The starting design was a nanobody directed at an FkbM methyltransferase domain-containing protein from Streptomyces, and it sat across several loops, a strand and a helix. All structures and binding effects described here came from computation, not experiment.

Target: MTTLPRRLHRALHSLGIDVVRHRPGGHALVRLLARYEIDLVLDVGAHRGDFAARLREAGYRGRIVSFEPLRGPRAELRHRAALDDTWSVLPYALGDRSGTATLNISGDSGPASSLRAMLPRHRAAAPRTAYTGDVIVQTRRLDELWEQVTAPGERVFVALDVQGYEAQVLDGAGQFADEICGVRIGAPLVPLFEGAELFDELLARTREGLGLTLMSMEPGFTDPRDGRLLHCGLVLLREDGPAPGEQVPAQVAAVV

Starting nanobody: QWQLVESGGGLVQAGGSLRLSCTASGFTFSRHNMGWYRQTAGNEREWVAWIGPGGRTRYADSVKGRFTISRDNAKNTVYLQMNSLKPEDTAVYYCAALEFLTSSPTRLLYWGQGTPVTVSS

Residues are numbered sequentially along each chain, not by an antibody scheme. The binder's Trp47, Trp50, Leu98, Phe100 and Arg107 gathered around the target segment from Glu147 to Gly153. Its Arg56 and Arg58 faced the target's acidic Glu37 and Asp39, while part of CDR3 lay along the target strand around Val89.

The first design changed binder arginine 31 to lysine and threonine 102 to serine. The arginine had formed a salt bridge with target Asp85, and the threonine a backbone hydrogen bond with target Val89. For predicted binding, the pair was detrimental. Both replacements only grazed the target and both interactions disappeared, so either loss could have mattered. The starting design remained the template, the best design so far and the base for further mutations.

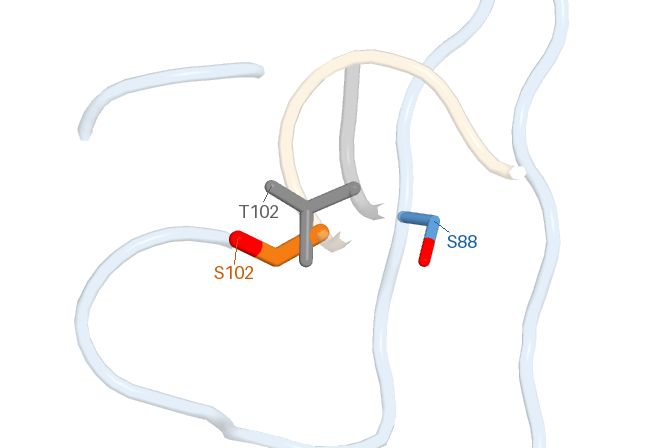
Threonine 102 to serine near target Ser88, with the old side chain gray, the new one orange and the target blue. The close-ups each come from a single predicted structure, whose polar contacts are dashed; only those that persist from model to model count as bonds in the text.

The next design changed arginine 31 to lysine, serine 104 to threonine, threonine 106 to phenylalanine and arginine 107 to glutamine. Arg31 had paired with target Asp85, the middle two had brushed target Leu90 and Gln148, and Arg107 had hydrogen-bonded to target Glu147, Gln148 and Thr150. The binder was predicted to hold the target less firmly. It could not be placed reliably, so no contacts explained the decline.

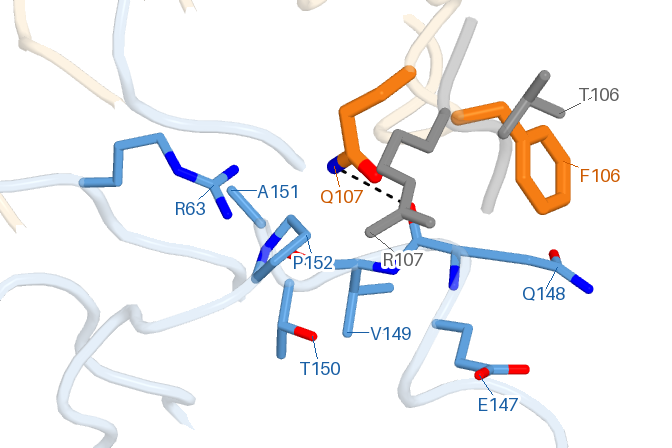
Arginine 107 to glutamine and threonine 106 to phenylalanine, with target Arg63 and Glu147 through Pro152.

Another design changed tryptophan 50 to tyrosine, arginine 58 to lysine, leucine 98 to lysine and threonine 102 to asparagine. On the target, Trp50 had covered Ala151 and Pro152, Arg58 had bridged Glu37 and Asp39, Leu98 had touched Ala151, and Thr102 had bonded to Val89. Computed binding came out far weaker than the template's. No dependable pose emerged, though putting a charge beside that nonpolar loop may have contributed.

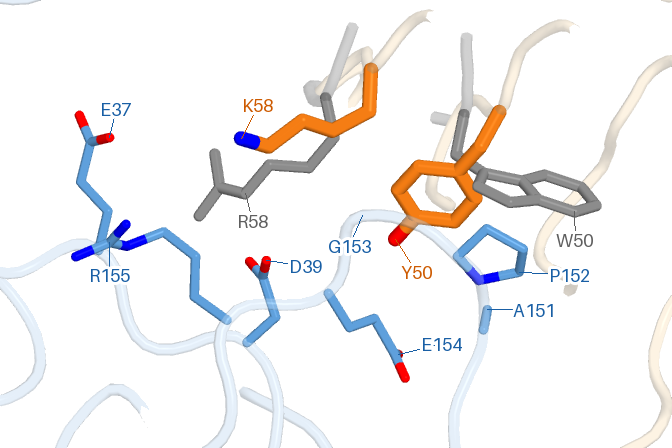
Arginine 58 to lysine and tryptophan 50 to tyrosine, with target Glu37, Asp39 and Ala151 through Arg155.

Proline 105 to glycine was paired with threonine 106 to phenylalanine. The proline had rested on target Leu90, Tyr92 and Leu145, while the threonine had scarcely reached target Gln148. Predicted affinity was higher, and this became the template. Phe106 lay against target Leu90, Gln148 and Val149, and the Gly105 backbone bonded to target Ser88. The bond to target Val89 passed from Thr102 to Ser103. Glycine may have freed the loop to seat the ring on a largely hydrophobic patch, although neither mutation was tested alone.

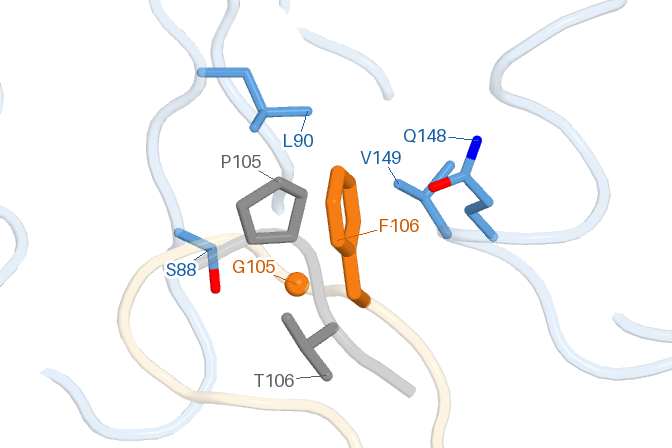
Proline 105 to glycine and threonine 106 to phenylalanine, superimposed beside target Ser88, Leu90, Gln148 and Val149.

Next came arginine 56 to phenylalanine and serine 103 to leucine. Arg56 had engaged target Glu37 and Asp39, and Ser103 the backbone of target Val89. With these mutations made, the binder was expected to bind far worse. Leu103 kept the backbone bond, but Phe56 found no lasting contact, which suggested that losing the positive charge at the acidic patch was the greater cost.

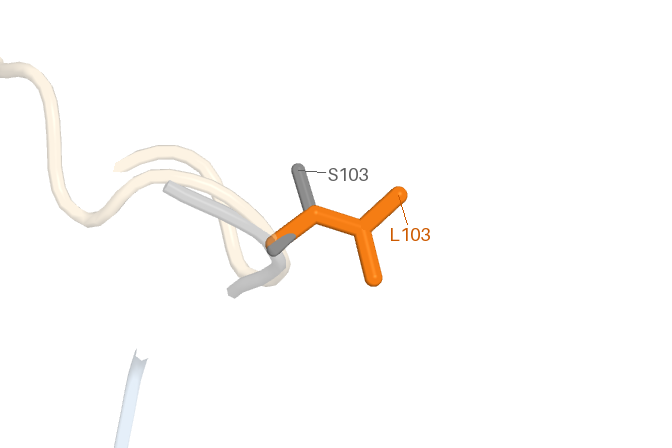
Serine 103 to leucine, with no target residue near enough to draw.

A broader design changed arginine 56 to valine, threonine 102 to proline, phenylalanine 106 to alanine and arginine 107 to lysine. These had contacted, respectively, the target's acidic patch, Asp85 and Ser88, the Leu90 patch, and the backbone around Gln148. The set was strongly detrimental to predicted binding. There was no trustworthy pose, but removing both a salt bridge and an aromatic ring was a plausible cause.

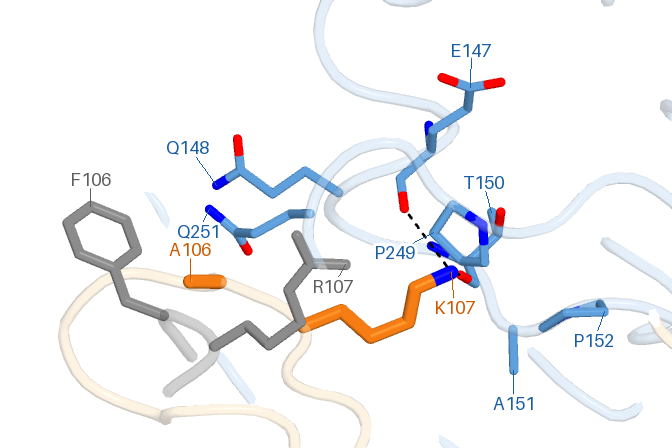
Arginine 107 to lysine and phenylalanine 106 to alanine, near target Glu147, Gln148 and Thr150.

Phenylalanine 106 to leucine, alone, replaced the ring lying on target Leu90, Gln148 and Val149. The modelled binder held the target far less firmly. Leucine reached only Gln148, and binder residues 102, 103 and 105 lost their backbone bonds to target Ser88 and Val89. Hydrophobicity was apparently not enough: the larger, flat ring seemed to brace the loop against the strand.

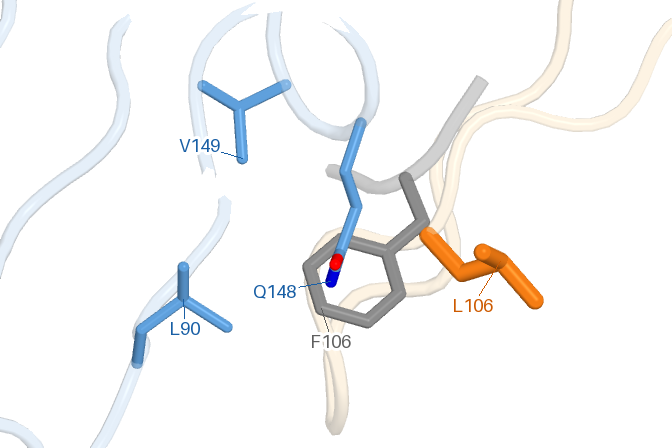
Phenylalanine 106 to leucine, with target Leu90, Gln148 and Val149.

Asparagine 33 to tyrosine came with arginine 107 to lysine. Asn33 had lacked a stable contact, whereas Arg107 had bonded to the target backbone at Glu147, Gln148 and Thr150. Computed binding came out stronger, and both mutations entered the template. Tyr33 leaned on target Arg63, Lys107 preserved those backbone bonds, and binder Arg58 regained a salt bridge with target Glu37. The added packing may have helped, but the two effects were not separated.

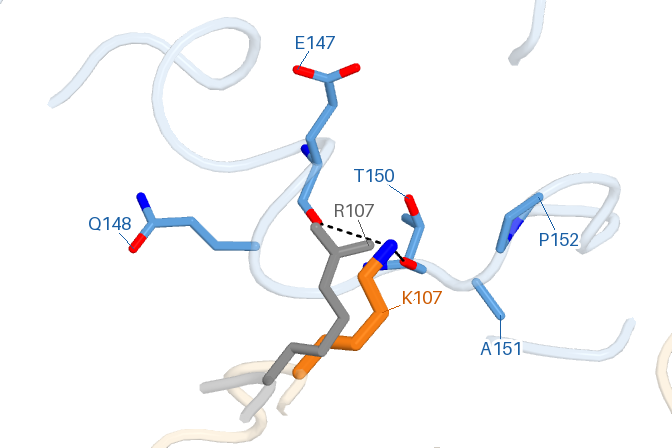
Arginine 107 to lysine, near target Glu147, Gln148 and Thr150.

The following design changed tryptophan 50 to arginine, arginine 56 to tyrosine, serine 103 to threonine and glycine 105 to tyrosine. Their target partners had been the Pro152 loop, the acidic patch, Val89 and Ser88, respectively. Predicted affinity was far lower than the template's. Without a reliable pose, lost packing, lost charge and crowding at the strand all remained possible causes.

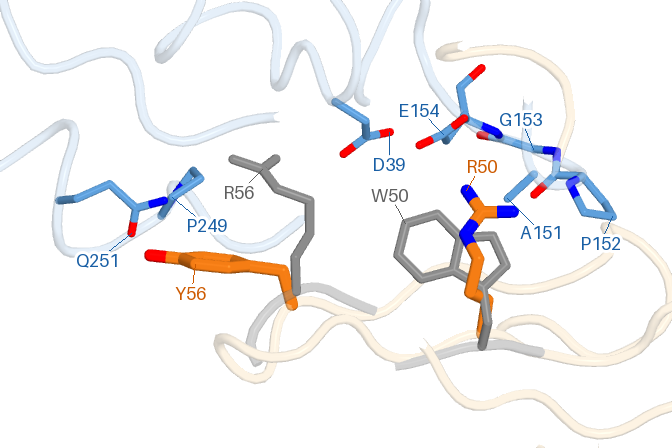
Arginine 56 to tyrosine and tryptophan 50 to arginine, superimposed beside target Asp39 and Ala151 through Glu154.

Lysine 107 to tyrosine replaced the residue bonded to the target backbone at Glu147, Gln148 and Thr150. With this one mutation, the binder was expected to bind far worse. Tyrosine pressed against target Gln148, Thr150 and Ala151 but made none of those bonds, and binder Trp50 and Leu98 lost contact with Ala151. This site at the end of a helix probably suited a flexible, positive donor able to reach backbone carbonyls.

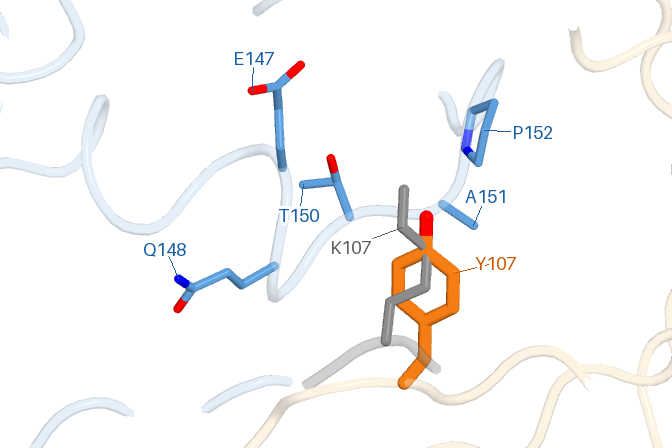
Lysine 107 to tyrosine, near target Glu147, Gln148, Thr150 and Ala151.

Another design changed arginine 56 to lysine, serines 103 and 104 to tyrosine, and glycine 105 to leucine. Arg56 had paired with target Asp39, and the others had lined the target strand, with Ser103 bonded to Val89 and Gly105 to Ser88. For computed binding, the combination was highly detrimental. Lys56 kept the salt bridge and Leu105 gained hydrophobic contacts, but both strand bonds vanished. Added bulk apparently could not replace close backbone pairing.

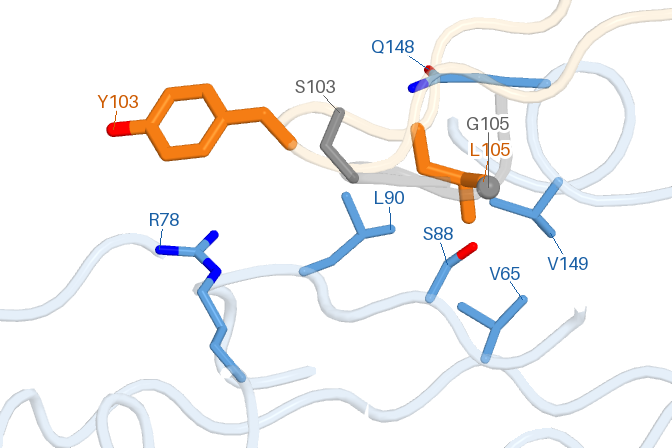
Glycine 105 to leucine and serine 103 to tyrosine, near target Val65, Arg78, Ser88 and Leu90.

Arginine 56 to valine and phenylalanine 106 to leucine altered the residues on the target's acidic and Leu90 patches. The binder was predicted to hold the target less firmly. Val56 merely skimmed target Asp39, Leu106 did the same at target Gln148, and binder Arg58 lost its bridge to target Glu37. Both smaller side chains probably gave up useful contacts.

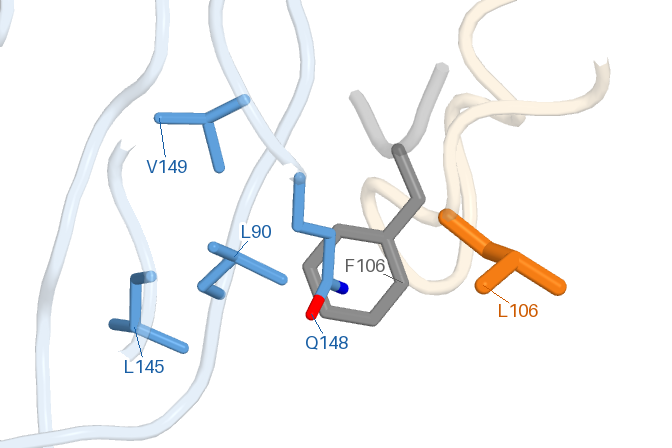
Phenylalanine 106 to leucine, with target Leu90, Leu145, Gln148 and Val149.

Glycine 52 to phenylalanine added a side chain where there had been no persistent target contact. Modelled binding came out stronger, and the mutation joined the template. The ring settled against target Asp39 and the pose shifted, giving binder Tyr33 a hydrogen bond to target Arg63 and contacts with target Ala151 and Glu154. Since aspartate is not an obvious partner for phenylalanine, the gain may have come from filling space and reseating the binder.

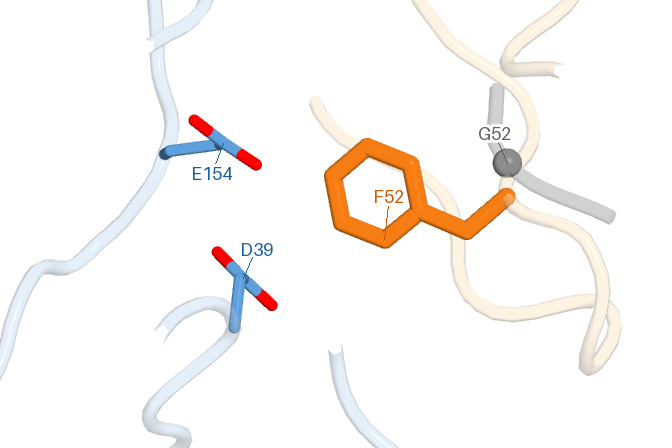
Glycine 52 to phenylalanine, with target Asp39 and Glu154.

Arginine 58 to asparagine accompanied lysine 107 to asparagine. Arg58 had engaged target Glu37 and Asp39, and Lys107 the target backbone around Gln148. This design's predicted affinity was far lower. In a shifted pose, Asn58 bonded to target Gly153, and Asn107 to target Arg63 and Gln148. These short, neutral side chains likely lacked the reach and charge that the original partners required.

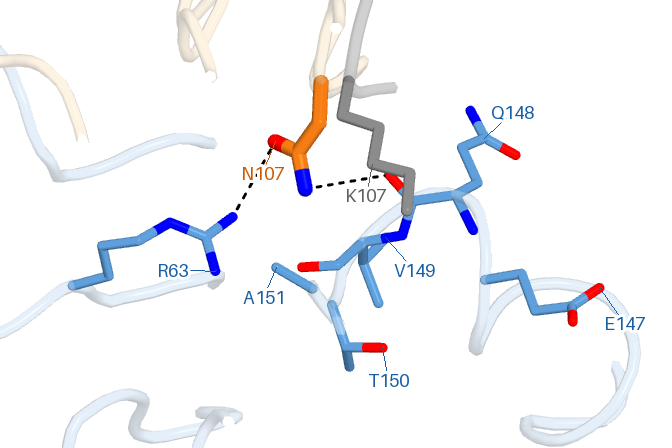
Lysine 107 to asparagine, with target Arg63 and Glu147 through Ala151.

Glycine 54 to alanine and glycine 55 to leucine changed CDR2 residues that had lightly touched the target's tail near Ala254. Once so mutated, the binder was expected to bind worse. Neither replacement held a contact, the pose moved, and binder Phe106 left target Leu90. The glycines may have permitted a favorable turn, though local contacts did not explain the result.

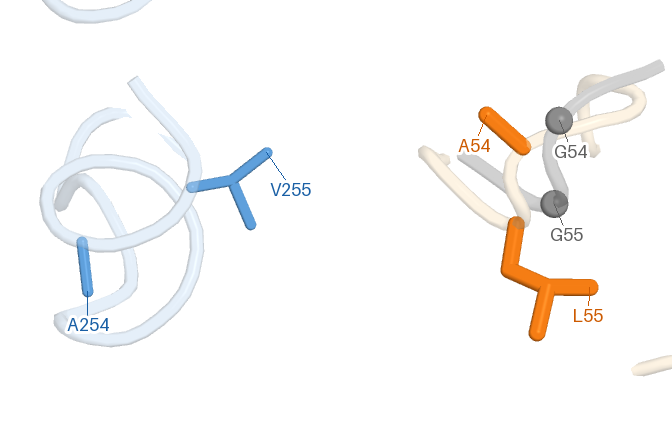
Glycine 54 to alanine and glycine 55 to leucine, with target Ala254 and Val255.

A CDR3 design changed leucine 101 to serine, threonine 102 to serine, serine 103 to glutamate and serine 104 to threonine. Leu101 had rested on target Asp85 and Ser88, while the others had little or no contact in this template. The set was beneficial for predicted binding and was kept. As the pose shifted, backbone bonds returned from Glu103 to target Val89 and from Gly105 to target Ser88, and Thr104 met target Leu90. Restored strand pairing was the likely reason, with no single mutation isolated.

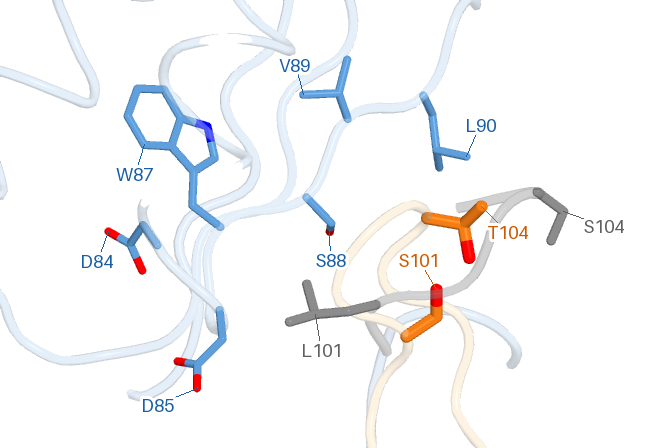
Leucine 101 to serine and serine 104 to threonine, near target Asp85, Ser88, Val89 and Leu90.

That design was the best overall, with a confidently modelled interface and far better predicted binding than the start: QWQLVESGGGLVQAGGSLRLSCTASGFTFSRHYMGWYRQTAGNEREWVAWIFPGGRTRYADSVKGRFTISRDNAKNTVYLQMNSLKPEDTAVYYCAALEFSSETGFKLLYWGQGTPVTVSS

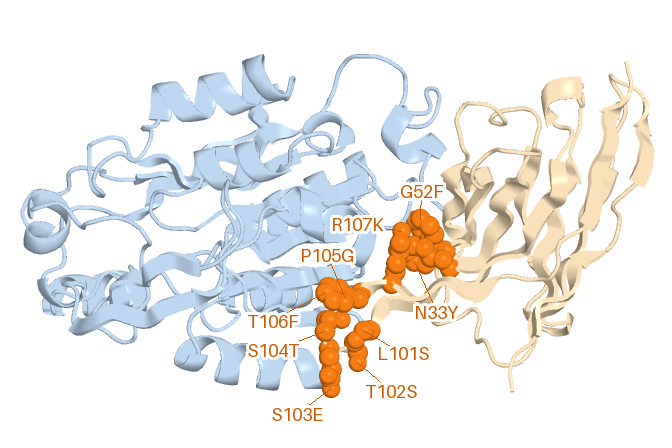
The final complex, with the target pale blue, the binder pale orange and side chains differing from the start as orange spheres.

Overall, the predictions favored long, positive side chains at binder positions 56 and 58 facing target Glu37 and Asp39, and lysine or arginine at 107 for the target backbone at Glu147 and Thr150. They favored aromatic binder residues elsewhere: Tyr33, Trp47 and Trp50 around the target's Pro152 loop, Phe52 beside its Asp39, and Phe106 on its Leu90 patch. CDR3 fared best with Gly105 and a backbone close enough to bond with target Ser88 and Val89. Single mutations gave the clearest evidence, supporting phenylalanine at 52 and arguing against leucine at 106 or tyrosine at 107. Combined mutations also suggested avoiding neutral residues at 56 and 58, bulk at 105, and replacement of glycines 54 and 55.